Researcher: The target is a helix-turn-helix domain protein from Acidobacteria bacterium ADurb.Bin051.

Target sequence: MTAHLEPWIVTLQAFAGMVDLSHRTIANDLTARDRSRRARWPEFRKVGRRWLTTTDAIRAWHDAIDPASLSPAVARAIERAKAS

Starting nanobody, numbered sequentially along the chain: EVQLVESGGGLVQAGDSLRLSCTASGRTSSILATAWFRQAPGKEREFVSVIIPDLGIIDYADSVRGRFSISADSAKNTVYLQMNSLKPEDTAVYYCAVAAMVRLSLLRRPGLYSHWGQGTQVTVSS

Modeller: All structures and outcomes here are computed rather than measured, so experiments might show something different.

Researcher: The first round pairs L32V in CDR1 with M101W in CDR3. Upgrade or downgrade?

Modeller: A predicted downgrade. The binder's Leu32 rests against target Ile9 and Thr11, and its Met101 against Trp8, Val10 and Met18. The variant cannot be placed reliably. Valine may fall short, or rigid tryptophan may not fit where flexible methionine does.

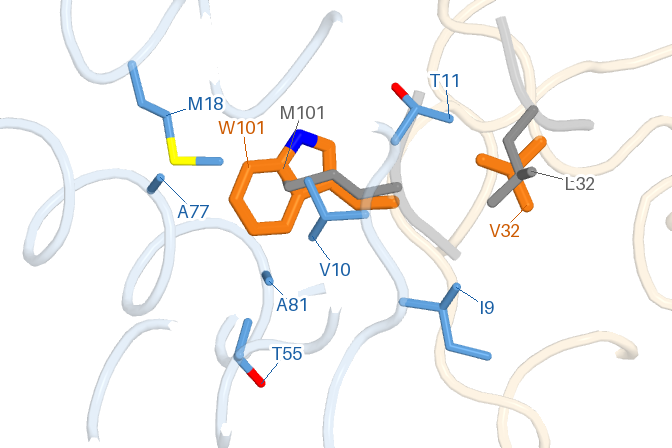
L32V and M101W near target Ile9, Val10, Thr11 and Met18, with old side chains gray, new ones orange and target residues blue. These views use one predicted model apiece and draw its polar contacts as dashes; the text counts only contacts that most of the models share.

Researcher: Suppose I say D54G, in CDR2, impairs recognition. True?

Modeller: Not true; predicted recognition stays about steady, and the incumbent remains. The binder's Asp54 forms a salt bridge with target Arg50, whereas glycine only grazes Val47. The contacts don't explain why that loss costs so little.

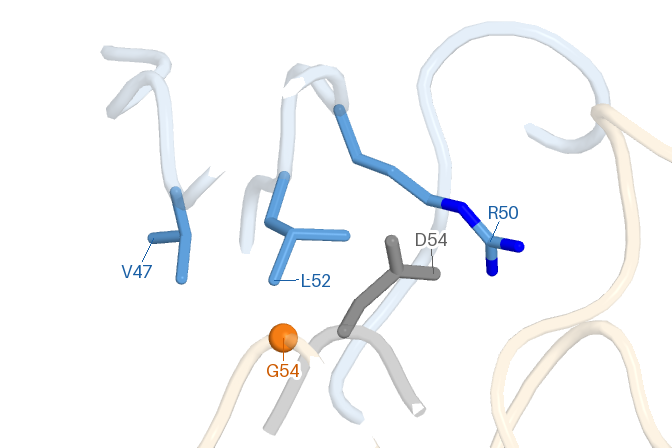
D54G beside target Val47, Arg50 and Leu52.

Researcher: Should V102M, R103Y and L106V, all in CDR3, be considered a downgrade from the incumbent?

Modeller: Yes, a large predicted downgrade. The binder's Val102 lies against target Ile9, their backbones hydrogen-bonded. Its Arg103 bonds to the target's Glu6 backbone and, like Leu106, leans on Trp8. No dependable binding arrangement emerges afterwards, and any of these substitutions could be responsible.

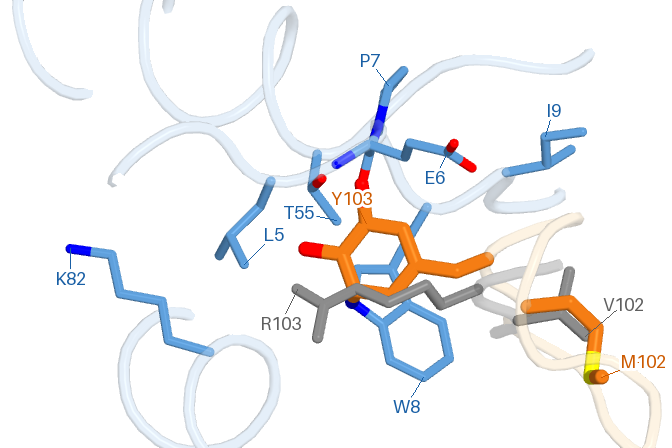
V102M and R103Y near target Glu6, Trp8 and Ile9.

Researcher: Estimate whether V102T, L104Y and L106F improve, impair or maintain binding.

Modeller: They likely impair it, and the modelled placement becomes uncertain. The binder's Val102 and Leu104 both contact target Ile9, and Leu106 contacts Trp8. Threonine puts a hydroxyl into a greasy contact, while the aromatic rings may crowd their neighbours.

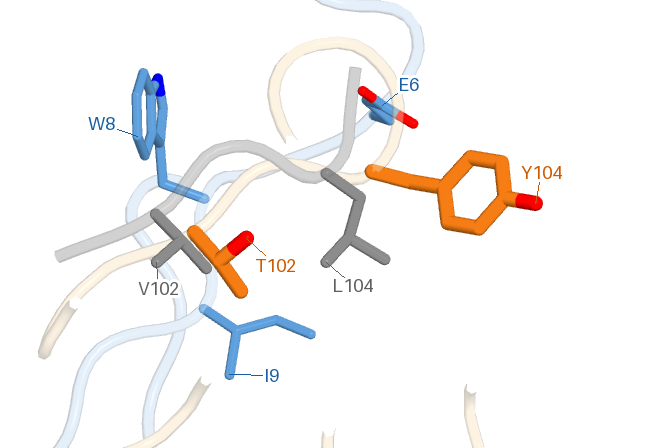
V102T and L104Y near target Glu6, Trp8 and Ile9.

Researcher: Is L32F an upgrade or a downgrade?

Modeller: A predicted upgrade, and it becomes the incumbent. Phenylalanine keeps leucine's contacts with target Ile9 and Thr11 and also reaches Leu52, which the binder's Leu55 largely relinquishes. The binder's Ala100 gains a backbone hydrogen bond to Thr11. The broader ring probably fills this mostly hydrophobic patch better.

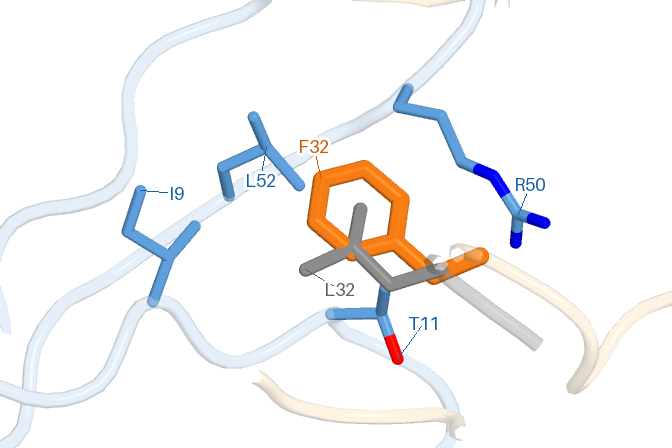
L32F among target Ile9, Thr11, Arg50 and Leu52.

Researcher: D54L with L104M would impair recognition. True?

Modeller: True, severely in the prediction, with no credible docking left. Leucine cannot reproduce the salt bridge from binder Asp54 to target Arg50, and methionine replaces a branched side chain resting on target Ile9. Glycine was tolerated at 54, so charge loss may not be the whole explanation.

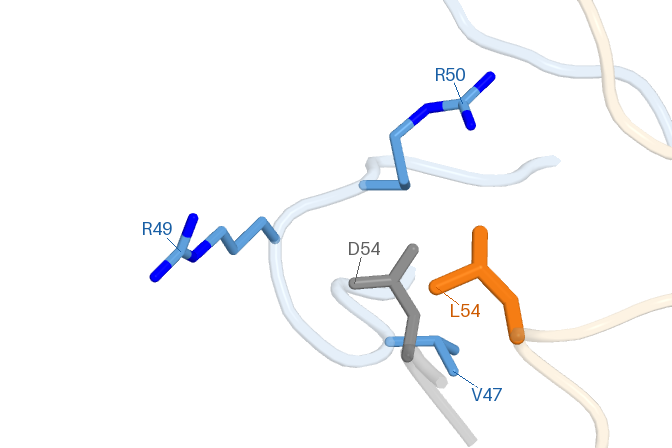
D54L beside target Val47, Arg49 and Arg50.

Researcher: Would S29K, V102M and L104I count as a downgrade?

Modeller: Yes, a large predicted one, and the complex is left unresolved. The binder's Ser29, in CDR1, makes a backbone hydrogen bond to target Arg50, so lysine might bring like charges together. The other substitutions reshape the side chains against target Ile9.

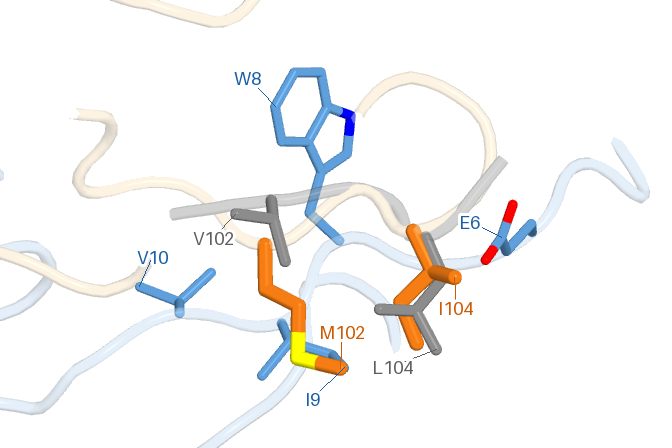
V102M and L104I, overlaid on the earlier pose, near target Glu6, Trp8 and Ile9.

Researcher: What is your estimate for A100Y, M101V and R103W?

Modeller: They are expected to impair binding greatly, and no clear placement survives. The binder's Ala100 bonds to target Thr11, Met101 spans Trp8, Val10 and Met18, and Arg103 meets Glu6. Valine may lack methionine's reach, and tryptophan removes a positive charge beside the glutamate.

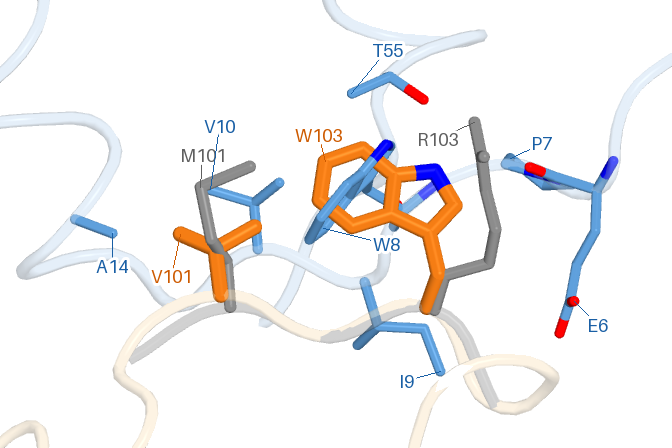
M101V and R103W, overlaid on the earlier pose, near target Glu6, Trp8 and Val10.

Researcher: F32L, D54A and I57S: upgrade or downgrade?

Modeller: A steep predicted downgrade, without a trustworthy pose. The binder gives up both the ring that reaches target Leu52 and the salt bridge to Arg50. Its Ile57 has no consistent target contact, though it might support CDR2. Undoing L32F plausibly contributes.

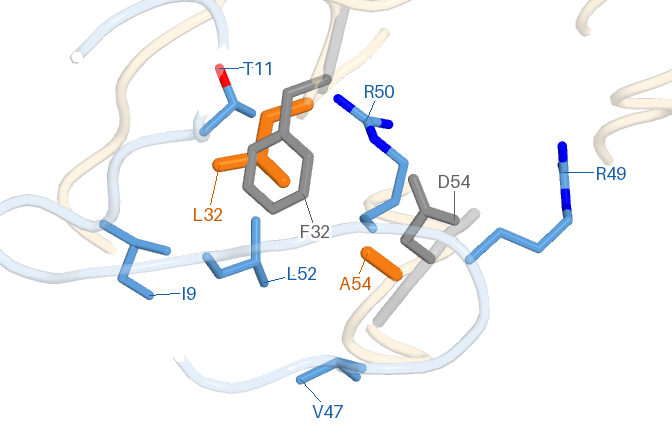
F32L and D54A near target Ile9, Thr11, Arg50 and Leu52.

Researcher: D54P alone would impair recognition. True?

Modeller: True; predicted recognition falls sharply and the placement is uncertain. The salt bridge to target Arg50 is no longer possible, and proline also restricts the backbone and removes its amide hydrogen. Since glycine was tolerated, albeit before L32F, distortion of CDR2 is a reasonable suspect.

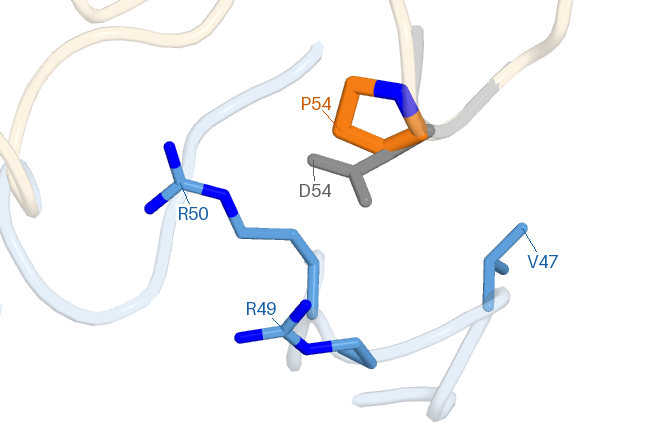
D54P, overlaid on the earlier pose, beside target Val47, Arg49 and Arg50.

Researcher: Should S30D with A100S be considered a downgrade?

Modeller: No, a predicted upgrade, and both are carried forward. The binder's Ser30 brushes target Gln13 and Arg50, while aspartate brushes only Gln13. Serine at 100 keeps alanine's backbone bond to Thr11. Extra negative charge near Arg50 might help, but the contacts show no clear cause.

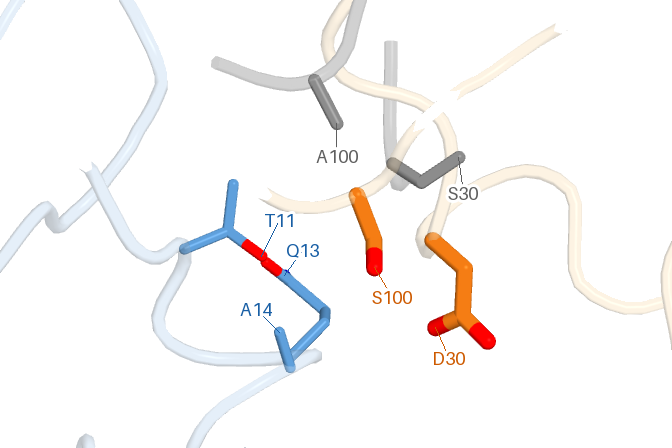
S30D and A100S near target Thr11, Gln13 and Ala14.

Researcher: Do S29G, I31V and R103K improve, impair or maintain binding?

Modeller: They likely improve it, giving a new incumbent. Binder positions 29 and 31 keep their bonds to target Arg50, which use the backbone and so can survive smaller side chains. Lys103 stays against Glu6 and Trp8 but loses arginine's bonds to the Glu6 and Ala81 backbones. The binder's Ser100 gains a backbone-to-backbone bond with Thr11, suggesting closer seating, though no single substitution can be credited.

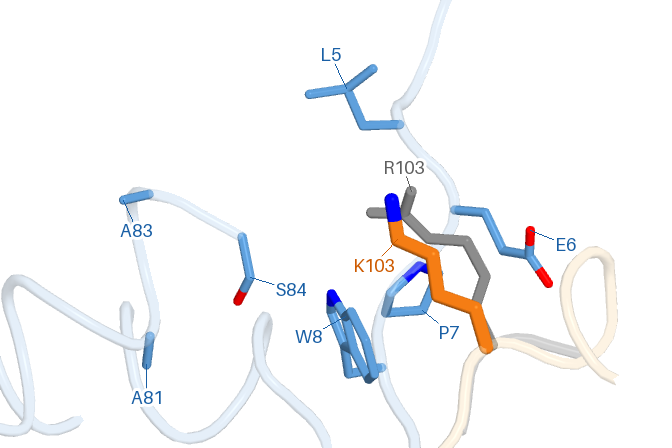
R103K near target Glu6, Trp8 and Ala81.

Researcher: Is F32M with S100R an upgrade or a downgrade?

Modeller: A large predicted downgrade, with no settled binding mode. Methionine lacks the flat ring that covers target Ile9, Thr11 and Leu52. Arginine puts a long, charged side chain where the binder's backbone meets Thr11. Either could unseat the nanobody.

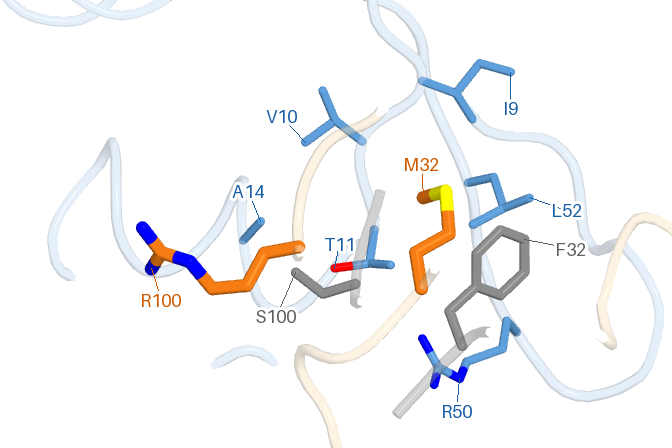
F32M and S100R near target Ile9, Thr11, Ala14 and Leu52.

Researcher: L55I, M101D and V102L would impair recognition. True?

Modeller: True, heavily in the prediction, and the docking becomes unreliable. The binder's Leu55 only skims the target, but Met101 and Val102 sit on its hydrophobic stretch from Trp8 to Val10. Burying aspartate there would be costly, making it a plausible but unproven culprit.

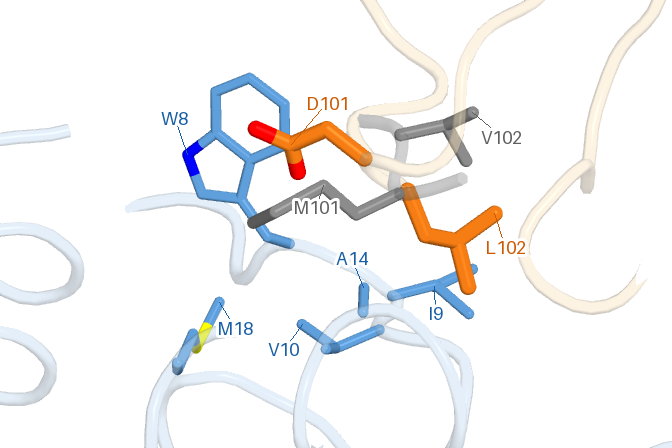
M101D and V102L, overlaid on the earlier pose, near target Trp8, Ile9, Val10 and Met18.

Researcher: Are S100Y, L104V and L112V a downgrade from the incumbent?

Modeller: Yes, a predicted downgrade. The binder's Tyr100 keeps the bonds to target Thr11, and Asp30 takes over from Gly29 in bonding to Arg50. Val104 still bonds to Glu6 but loses Ile9, and Val112, also in CDR3, slips away from Trp8. The shortened leucines seem the likelier cause.

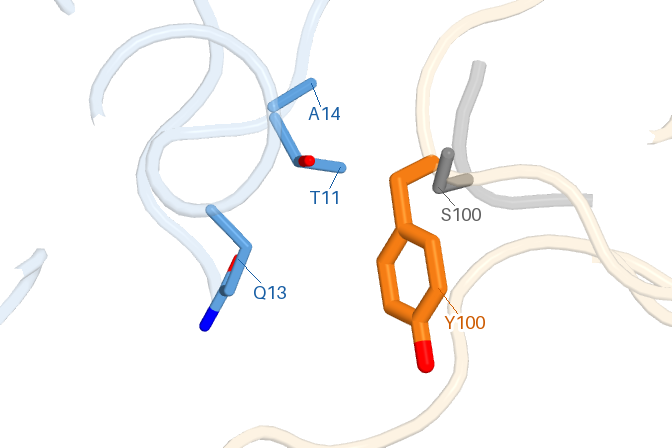
S100Y near target Thr11, Gln13 and Ala14.

Researcher: What do you estimate for V102Y alone?

Modeller: It likely impairs binding greatly, leaving no convincing pose. Valine fits against target Ile9 while their backbones pair, and its branched shape favors an extended strand. Tyrosine may disrupt that fit. Methionine, threonine and leucine also appear in losing variants, though never alone, suggesting that both shape and hydrophobicity matter.

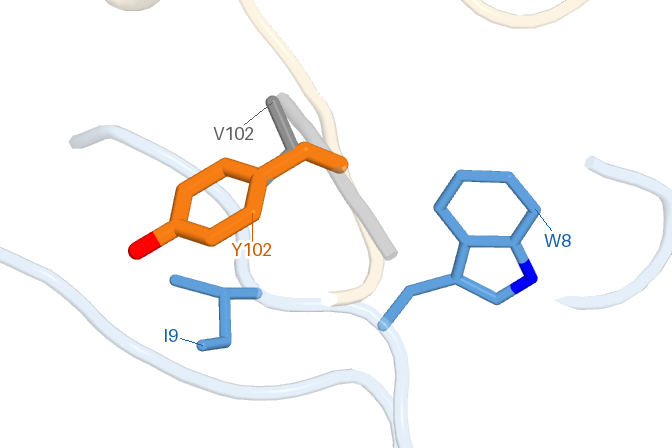
V102Y beside target Trp8 and Ile9.

Researcher: S100M: upgrade or downgrade?

Modeller: Neither; a predicted sideways move, so serine stays. Methionine preserves the bonds to target Thr11, and both it and the binder's Met101 now touch Ala14. The added contact brings no evident benefit, consistent with position 100 working mainly through its backbone.

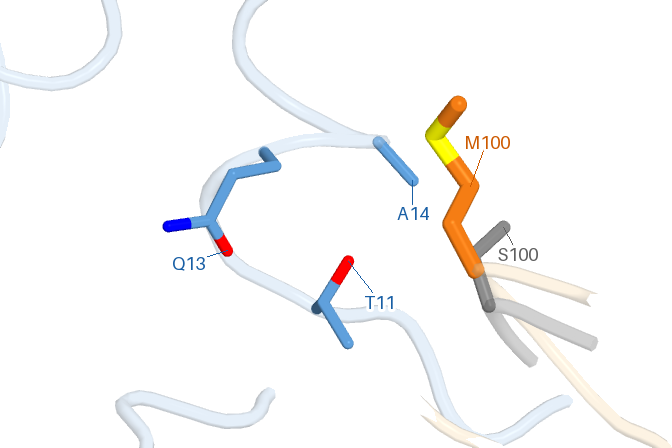
S100M near target Thr11, Gln13 and Ala14.

Researcher: D54R with K103V would impair recognition. True?

Modeller: True, by a wide predicted margin, and the variant finds no reliable placement. In the incumbent, Asp54 bonds to the target's Arg49 backbone and pairs with Arg50, so arginine could be repelled. Valine lacks lysine's charge and reach beside target Glu6 and Trp8. Their effects cannot be separated.

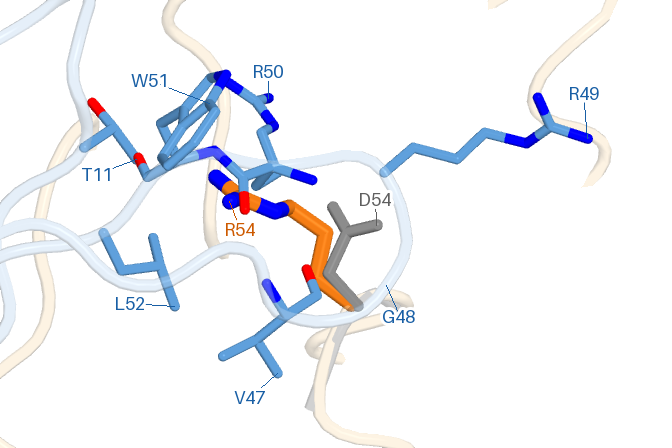
D54R, overlaid on the earlier pose, near target Val47, Arg49 and Arg50.

Researcher: Which design is best overall?

Modeller: The one carrying S29G, S30D, I31V, L32F, A100S and R103K. It is predicted to bind far better than the start, with moderate confidence in its interface.

Final sequence: EVQLVESGGGLVQAGDSLRLSCTASGRTGDVFATAWFRQAPGKEREFVSVIIPDLGIIDYADSVRGRFSISADSAKNTVYLQMNSLKPEDTAVYYCAVASMVKLSLLRRPGLYSHWGQGTQVTVSS

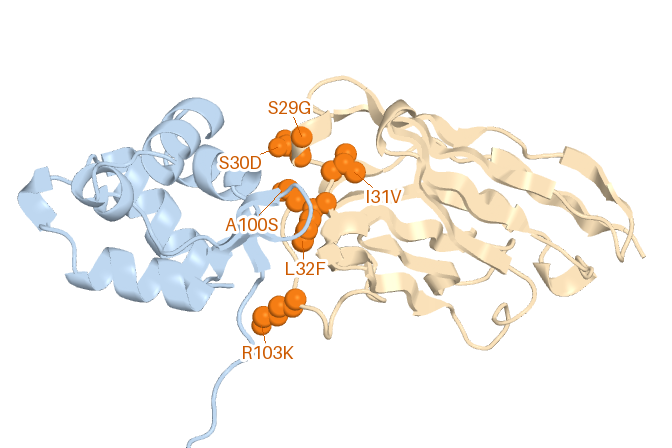
The final complex, with the target pale blue, the binder pale orange and side chains that differ from the start as orange spheres.

Researcher: What does this target want from a binder?

Modeller: The predictions favor a CDR3 running along target Glu6 to Thr11, with backbone bonds from binder positions 100, 102, 104 and 105. Hydrophobic side chains accompany them: Met101 against Trp8, Val10 and Met18, Val102 and Leu104 against Ile9, and Leu112 against Trp8. Position 103 suits a long, positive residue beside Glu6, while 100 accepts serine or methionine.

In CDR1, they favor phenylalanine at 32, spanning target Ile9, Thr11 and Leu52, and small residues suffice at 29 and 31, whose backbones hold Arg50. Aspartate at 54 complements that arginine, although glycine matched it in the starting design.

The clearest things to avoid are proline at 54 and tyrosine at 102. Combined substitutions also caution against shortening the leucines at 104 and 112, putting charge at 101, or placing positive residues near target Arg50.